An arginine on one of the target's helices is the most distinctive residue of this site, a positive charge beside a largely hydrophobic surface. The target is a nitroreductase family deazaflavin-dependent oxidoreductase from Cryobacterium, and our binder is an antibody Fv. Every structure and effect you will hear about comes from computer prediction, with no experiment to confirm it.

Here is the target: MSDFNEQIISEFRENNGHVTTAGFGSNLVLLHTTGARTGAERVSPVMSIRDGDAWLVVASAGGRPQHPAWYFNLLSHPETSIETPEGTVAVTATDLDGDEHARAWAKIIALAPGFAGYQERAVERRIPVLRLVRNA

And here is our starting antibody: VH: EVQLQESGPGLVKPSQSLSLTCTVTGYSITYVYNWNWLRQLPGNKLEWMGYIDFAGNTIYNPSLKRRISITRDTSKNQFFLQLNSVTTEDTATYYCARSPPYFQLYFDYWGQGTSVTVSS VL: DIQMTQTTSSLSASLGDRVTISCRASQDIRKYLNWYQQKPDGTVKLLIYYASRLHSGVPSRFSGSGSGTDYSLTISNLDQDDIATYFCQQSVSTVRTFGGGTKLEIK

Predicted structure:
């Protein structure tokens, strides 16, 4: 897994945020997080979809029963940065709930139909969606 | 270069199980893609059968759900099709193929296909 | 399941011609439509994805268009190598479905 993430990060940085692997295109950000317990900085390539001036990111973990580590790290330290095709952006993350989550999920499935099966695999958890909003 | 190749017996008797292997070279089946089985039935009827994803999870076409199993051996970079209780209606050319998992769900690399006849 | 219809099952054309192959979906598939070439020996290659995007290595004489339920593949300047059966496929849903194919023959 680490070799794959390193390859994606390198491709992203070498090609101005465009990643052909797995068909990401420009729908990827490099999420910087701070370890919830350790304080150590992490960089994770995560799928992203633009939502106006914000970004939506999905804590799908391939439909596995547990949320990915970056989700918990981001909840613990929601002010962070993302690398985007247009540069590094300071953002604040909000874990969406209720109707906002439902609307975001519908947008994600419309643009990334491969996600339609992931919620079925994650029977014991609702897959989180976070909105990353540019800091003022 | 990513290459896929199907292998397995070309003749299977009714009521038995069809077992095929897809051998993948040039890309790890544990990297972020879906690994599919398809078949072409008589009359140019291409049918998606199911996939095993890079994490080992499976999704099957509901039309085959009770009869199909897709597994893998990551140490050999292979994934497998098992179709149980076959009938002559399962006579087809079987393909394995790779697809991206999220946005563009095309099949970008295909095996050459292997013909399977179900006959007494 | 979403049904994909290719009304023309075969067509015949001359070298250098321009042909258009049609594909219709039973519901709006929002351009999640791919085209494949199957050669007589059974080998299959992706030509076009997302209705109009050319896959890497595919000659530019292939093009795709359409939206909603109606899509087409155009092949310009037909070449002997274009003898094949062409399939459309929707990828808007998990259960991917294919058209019945259009066999192209060159006189």
């Amino acid at each position: 897994m680490s070799d794959f993430n390193e390859q994606i990060i390198s491709e992203f940085r070498e090609n101005n945020g465009h990643v052909t692997t797995a068909g990401f295109g420009s729908n990827l950000v490099l999420l910087h997080t701070t370890g919830a317990r350790t304080g150590a900085e992490r960089v994770s390539p995560v799928m992203s979809i633009r939502d106006g001036d914000a970004w939506l990111v999905v804590a799908s973990a391939g439909g596995r029963p547990q949320h990915p580590a970056w989700y918990f790290n981001l909840l613990s330290h929601p002010e962070t940065s993302i690398e985007t095709p247009e540069g590094t952006v300071a953002v604040t993350a909000t874990d969406l709930d209720g109707d906002e989550h439902a609307r975001a999920w519908a947008k994600i499935i419309a643009l990334a139909p491969g996600f339609a099966g992931y919620q079925e695999r994650a029977v014991e958890r609702r897959i989180p969606v976070l909105r990353l909003v540019r800091n003022a | 270069e990513v290459q896929l190749q199907e292998s397995g017996p070309g003749l299977v008797k009714p009521s038995q199980s069809l077992s095929l292997t897809c051998t993948v070279t040039g890309y790890s089946i544990t990297y972020v893609y879906n690994w599919n089985w398809l078949r072409q039935l008589p009359g140019n009827k291409l049918e998606w059968m199911g996939y095993i994803d890079f994490a080992g999870n499976t999704i099957y076409n509901p039309s085959l759900k009770r009869r199909i199993s897709i597994t893998r051996d990551t140490s050999k970079n292979q994934f497998f099709l098992q179709l149980n209780s076959v009938t002559t209606e399962d006579t087809a050319t079987y393909y394995c193929a790779r697809s991206p998992p999220y946005f563009q769900l095309y099949f970008d690399y295909w095996g050459q296909g292997t013909s399977v006849t179900v006959s007494s | 399941d979403i049904q994909m219809t290719q009304t023309t099952s075969s067509l015949s054309a001359s070298l250098g011609d321009r042909v258009t192959i049609s594909c219709r979906a039973s519901q709006d598939i929002r351009k999640y439509l791919n085209w494949y070439q199957q050669k007589p020996d059974g080998t299959v290659k992706l030509l076009i994805y997302y209705a109009s995007r050319l896959h890497s290595g595919v000659p530019s004489r292939f093009s795709g268009s359409g939206s909603g339920t109606d899509y087409s593949l155009t092949i310009s300047n037909l070449d002997q190598d274009d003898i094949a059966t062409y399939f459309c496929q929707q990828s808007v849903s998990t259960v991917r479905t294919f058209g019945g194919g259009t066999k192209l023959e060159i006189k």

I call the heavy chain HC and the light chain LC, and number each sequentially. Our arginine is target R121, which starts out in a salt bridge with HC D53 and a hydrogen bond with HC Y51. Each mutant is compared with the parent sequence, meaning the best design so far.

## Mutant 1

We begin with HC N57F + LC Y32R. HC N57, in CDR-H2, rests against target R121. LC Y32, in CDR-L1, hydrogen-bonds to the target backbone at A110 and L111 and leans on P113.

With these swaps, the binder is predicted to bind more tightly, so this becomes the parent sequence. The phenylalanine touches target R64 as well as R121, while the new arginine keeps the backbone bonds but leaves P113. An aromatic face suits arginine side chains, and an arginine suits backbone carbonyls, so either swap could be responsible.

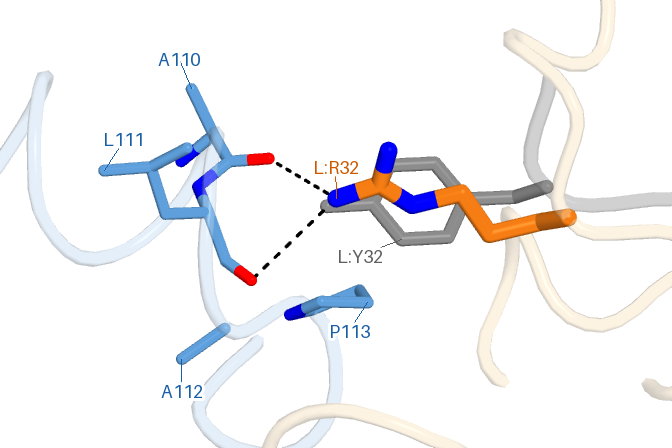
LC Y32R near target A110, L111 and P113, with the old side chain gray, the new one orange and target residues blue. Each close-up shows one of several predicted models, with close polar atoms joined by dashes; the text follows the consensus of the predictions, so the two can differ.

## Mutant 2

Next is HC Y102N, in CDR-H3. The tyrosine nestles against target F24, F115 and Y118, and its backbone hydrogen-bonds to that of G114.

The variant performs far worse than the parent sequence in the prediction. Asparagine keeps the backbone bond, still touches F115 and even hydrogen-bonds to Y118, but it loses F24. A small amide apparently cannot replace a ring in this aromatic cluster.

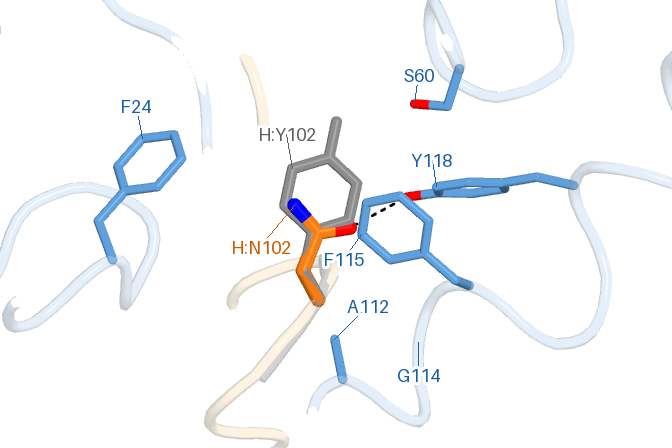
HC Y102N with target F24, G114, F115 and Y118.

## Mutant 3

Now take HC F57S + HC P100Q. The phenylalanine lies against target R64 and R121, and the CDR-H3 proline against the target loop at A22 and G23.

The pair makes predicted binding much weaker, and the complex has no reliable arrangement. Losing the ring could matter, as could loosening a loop that proline stiffens, but we cannot separate them.

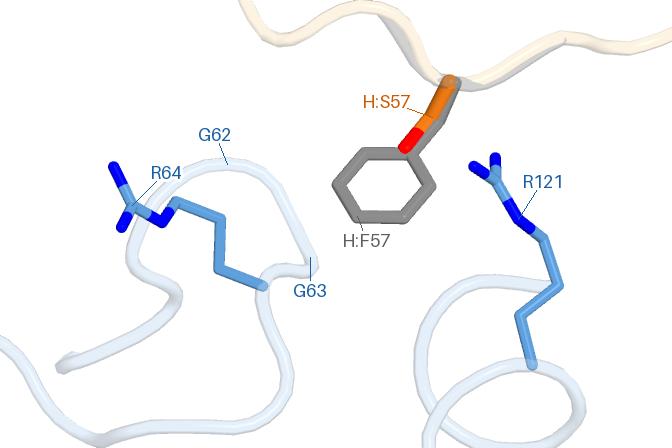
HC F57S, overlaid on the parent's pose, with target G63, R64 and R121.

## Mutant 4

Here we have HC F57Q + HC F103G. F57 covers the same target arginines, while F103, in CDR-H3, sits among target F24, N27, M47, I49, L111 and A112.

The binder is expected to bind far less tightly, and its placement becomes uncertain. Glycine would leave that mostly hydrophobic pocket empty, a plausible cause, though the other swap may contribute.

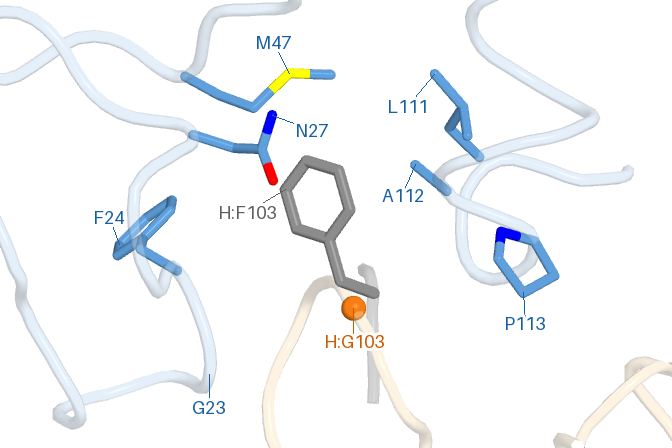
HC F103G, superposed on the parent's pose, with target F24, N27, M47 and L111.

## Mutant 5

This one is HC Y102R + LC R30K. The tyrosine occupies the target's aromatic cluster, and LC R30 hydrogen-bonds to the backbone of target A110.

In the model, the variant does far worse than the parent sequence, with no trustworthy pose. I suspect the charge placed among aromatic rings, but the shorter lysine is not tested alone.

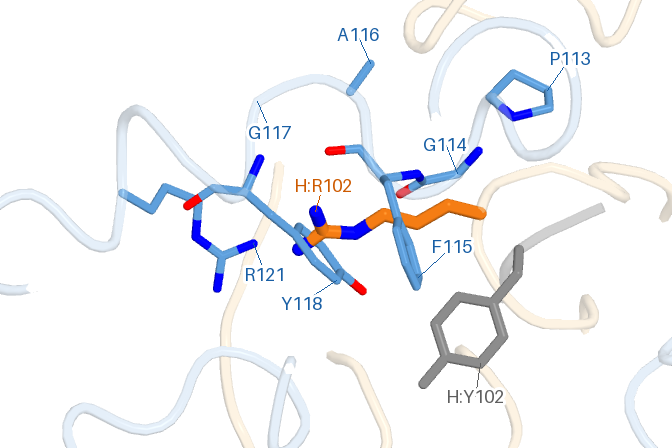
HC Y102R, placed on the parent's pose, with target F115, Y118 and R121.

## Mutant 6

Consider HC Y33L + HC Y51T. Y33, in CDR-H1, contacts target T21 and A22 and hydrogen-bonds to the A22 backbone. In this parent, Y51 only grazes target Y118.

These swaps make computed binding weaker. Leucine just brushes A22, threonine makes no lasting contact, and HC P100 slips off A22. HC Y31 gains a hydrogen bond to target Q7 and HC V32 reaches A22, evidently without compensating. The lost backbone bond is a likely cost, although both tyrosines go together.

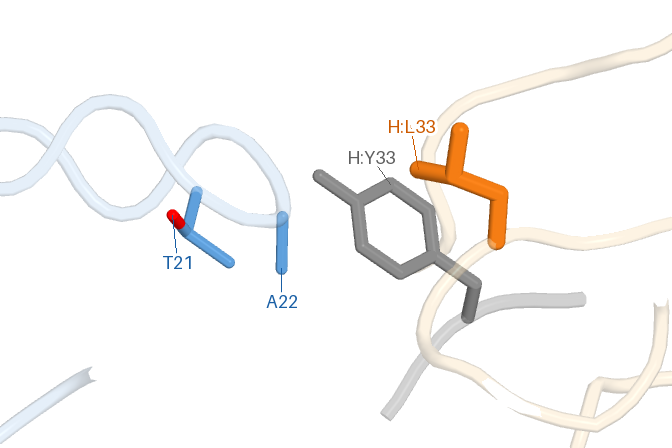
HC Y33L beside target T21 and A22.

## Mutant 7

HC A55Y changes a CDR-H2 alanine that has no consistent contact with the target.

The binder is predicted to bind about as tightly as before, so the parent sequence stays. The tyrosine does reach target A61, G62 and R64. Perhaps this edge of the site offers too little burial to reward a ring.

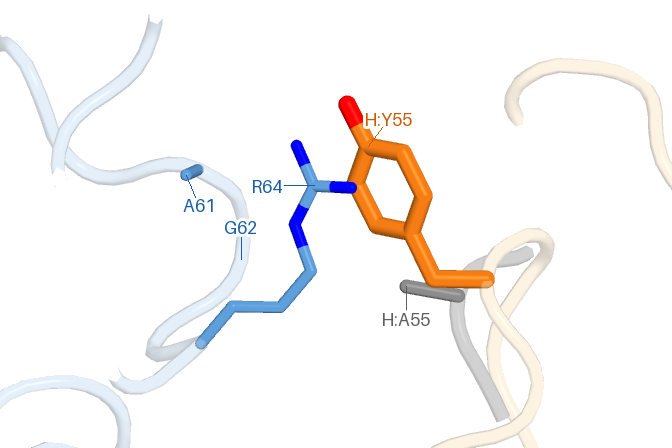
HC A55Y with target A61, G62 and R64.

## Mutant 8

We return to CDR-H3 with HC P101H + HC Y102I. The proline touches target A22, and the tyrosine meets F24, F115 and Y118.

The modelled variant falls far below the parent sequence and has no dependable pose. Isoleucine is hydrophobic but lacks a flat ring, and removing the proline may reshape the loop. Either could explain it.

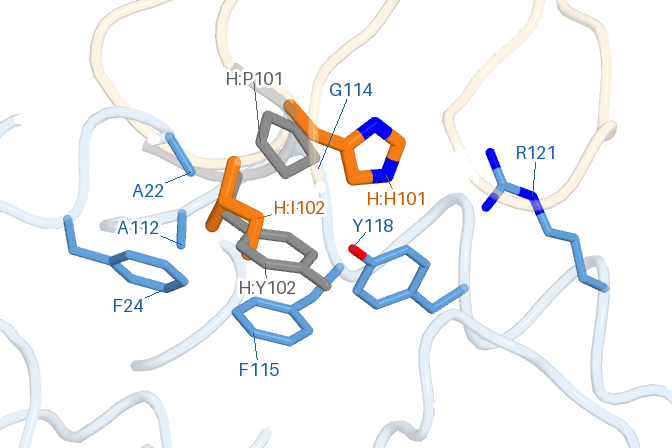
HC P101H + HC Y102I with target A22, F24, F115 and Y118.

## Mutant 9

Next comes HC Y27A + HC F57Y. Y27, in CDR-H1, skims target F4, Q7 and T21, while F57 lies on R64 and R121.

The pair makes predicted binding essentially no different, and we keep the parent sequence. Alanine falls out of contact, and the new tyrosine holds R121 but not R64. Either ring seems acceptable at HC 57, and the R64 contact may be dispensable.

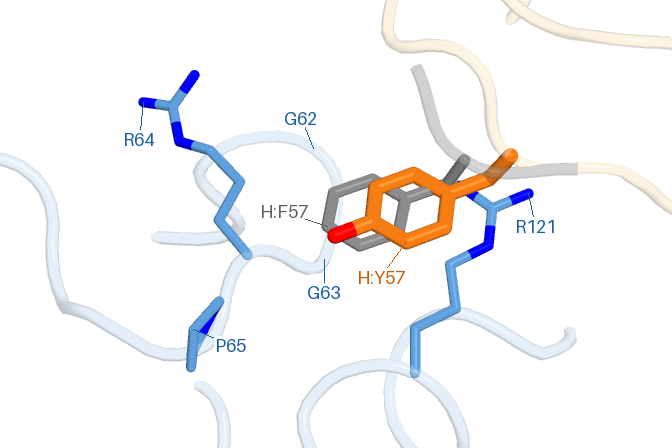
HC F57Y with target R64 and R121.

## Mutant 10

Now look at HC Y33G + HC F103I. Y33 holds the target loop at T21 and A22, and F103 fills the pocket around M47 and I49.

The binder is computed to bind much less tightly, with no settled position on the target. Glycine removes a hydrogen-bonding side chain and isoleucine may fit the pocket poorly, so the blame could be shared.

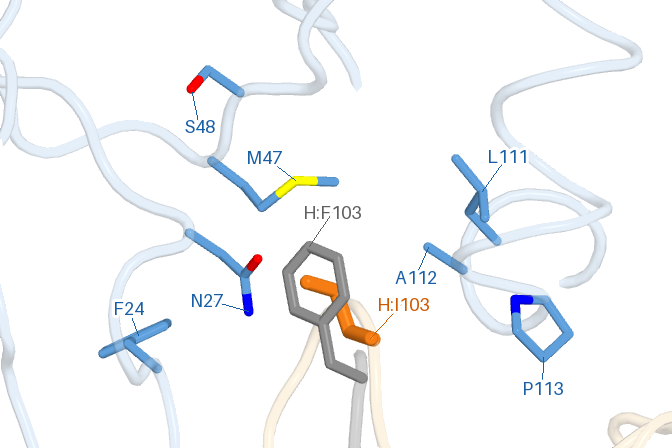
HC F103I with target F24, N27, M47 and L111.

## Mutant 11

In HC Y27L + HC I59Y, we change the tyrosine that skims target F4, Q7 and T21, and a CDR-H2 isoleucine that rests on R121.

The variant is predicted to perform on par with the parent sequence, which stays. Neither new side chain holds a contact, though LC T94 gains a hydrogen bond to the backbone of target P113. Both swapped positions look peripheral.

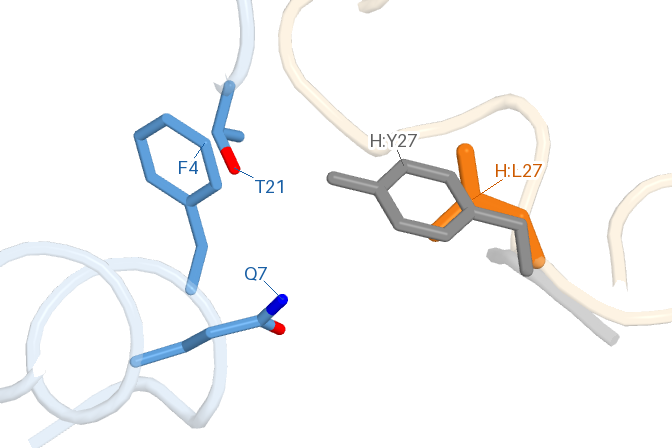
HC Y27L with target F4, Q7 and T21.

## Mutant 12

Here is HC V32I + HC Y102N. The valine touches target F4, on a helix near the N terminus, and the tyrosine sits in the aromatic cluster.

This combination makes modelled binding far weaker and leaves the pose unresolved. HC Y102N was very costly alone, so it probably accounts for much of the loss.

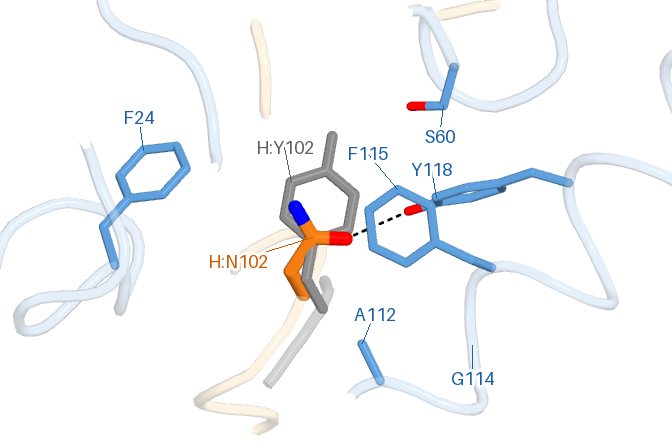
HC Y102N with target F24, F115 and Y118.

## Mutant 13

We move to HC Y27F + HC F103S. Y27 makes only glancing contacts around target F4, whereas F103 is surrounded by its pocket.

The binder is expected to bind far less tightly. The new phenylalanine has no stable contact, and serine retains only target A112. Since other swaps at HC 27 appear tolerated, the vacated pocket is the likelier cause.

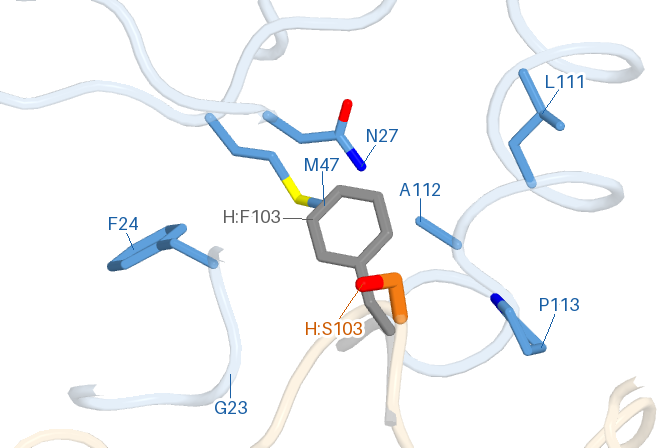
HC F103S with target F24, M47, L111 and A112.

## Mutant 14

HC T58Q alters a CDR-H2 threonine that just brushes target R121.

The modelled variant performs about level with the parent sequence, and we leave it behind. Glutamine brushes R121 too, and HC Y33 loses target T21. This position probably contributes little.

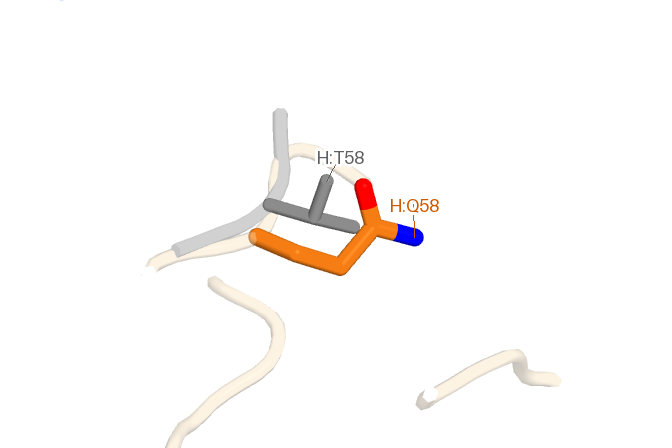
HC T58Q, with no target residue near enough to draw.

## Mutant 15

Over in CDR-L3, we have LC S91E. The serine makes only faint contact with target P113.

The swap makes predicted binding stronger, and it joins the parent sequence. Glutamate hardly touches the target either, but LC R32 now rests on P113. The acid might be positioning that arginine, though the contacts do not establish this.

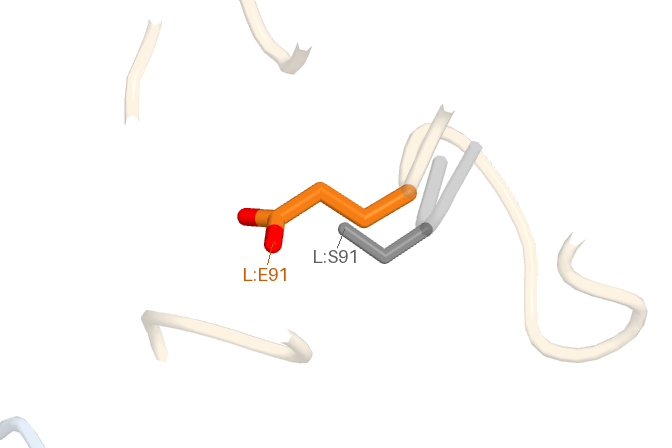
LC S91E, with no target residue within drawing range.

## Mutant 16

Now take HC I59Q + LC T94N. At this point the isoleucine only grazes target R121, and the CDR-L3 threonine grazes target A116.

With both swaps, the binder is predicted to bind more tightly, and we carry them forward. Glutamine lightly touches A116, while asparagine hydrogen-bonds to the backbone of target G114. That bond is an appealing explanation, but neither swap is isolated.

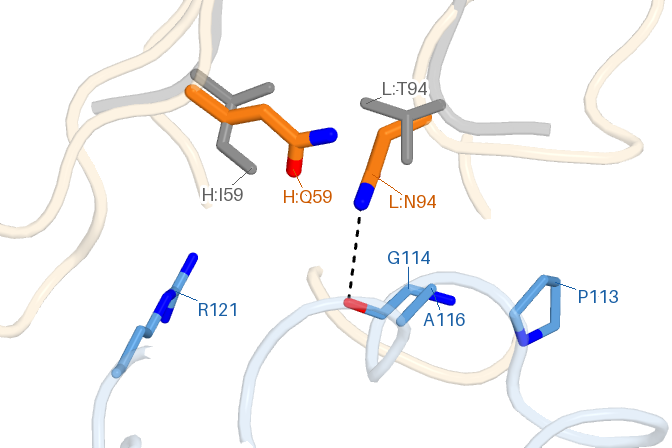
LC T94N + HC I59Q with target P113, G114, A116 and R121.

## Mutant 17

HC F103R replaces the ring that contacts target F24, N27, M47, I49, L111 and A112.

The variant is computed to perform worse than the parent sequence, so we drop it. Arginine hydrogen-bonds to N27 and touches A112 but gives up the larger hydrophobic residues, and LC N94 loses its bond to target G114. A polar contact at the pocket's edge seems a poor trade for filling it.

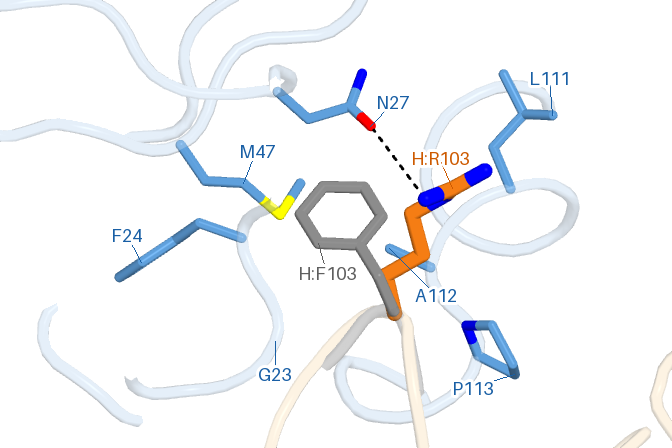
HC F103R with target F24, N27, M47, L111 and A112.

## What this target wants

The best design is mutant 16, carrying HC N57F + HC I59Q + LC Y32R + LC S91E + LC T94N. It is predicted to bind far better than the start, with a confidently modelled interface.

Its sequence is: VH: EVQLQESGPGLVKPSQSLSLTCTVTGYSITYVYNWNWLRQLPGNKLEWMGYIDFAGFTQYNPSLKRRISITRDTSKNQFFLQLNSVTTEDTATYYCARSPPYFQLYFDYWGQGTSVTVSS VL: DIQMTQTTSSLSASLGDRVTISCRASQDIRKRLNWYQQKPDGTVKLLIYYASRLHSGVPSRFSGSGSGTDYSLTISNLDQDDIATYFCQQEVSNVRTFGGGTKLEIK

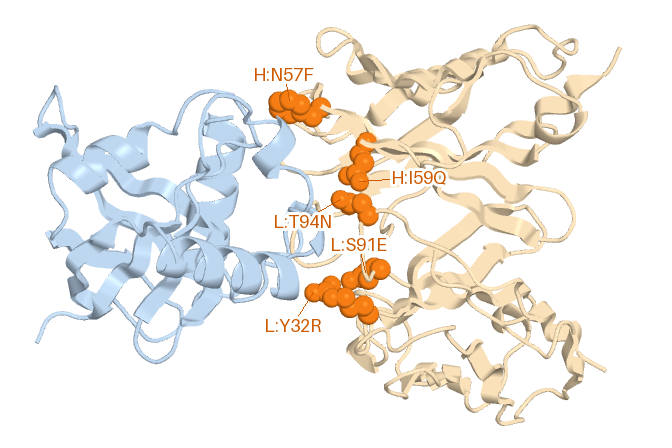
The final complex, with the target pale blue, the binder pale orange and the changed side chains as orange spheres.

Above all, the predictions favor aromatic side chains at the heart of CDR-H3: tyrosine at HC 102 against target F24, F115 and Y118, and phenylalanine at HC 103 in the pocket lined by M47, I49 and L111. Every mutant that changes either one loses ground.

Around that core, the favored design keeps HC Y33 and the prolines at HC 100 and 101 against target A22, although these are only tested in paired swaps. It meets target R121 with an acid at HC 53, a hydrogen-bonding tyrosine at HC 51 and a ring at HC 57. The light chain offers hydrogen-bond donors, R32 and N94, to the target backbone at L111 and G114, with LC E91 apparently helping indirectly.

The predictions argue against small, branched or charged replacements for the CDR-H3 rings, and show little return from the swaps tried at HC 27, 55 and 58. They favor keeping the aromatic core intact and refining the contacts around it.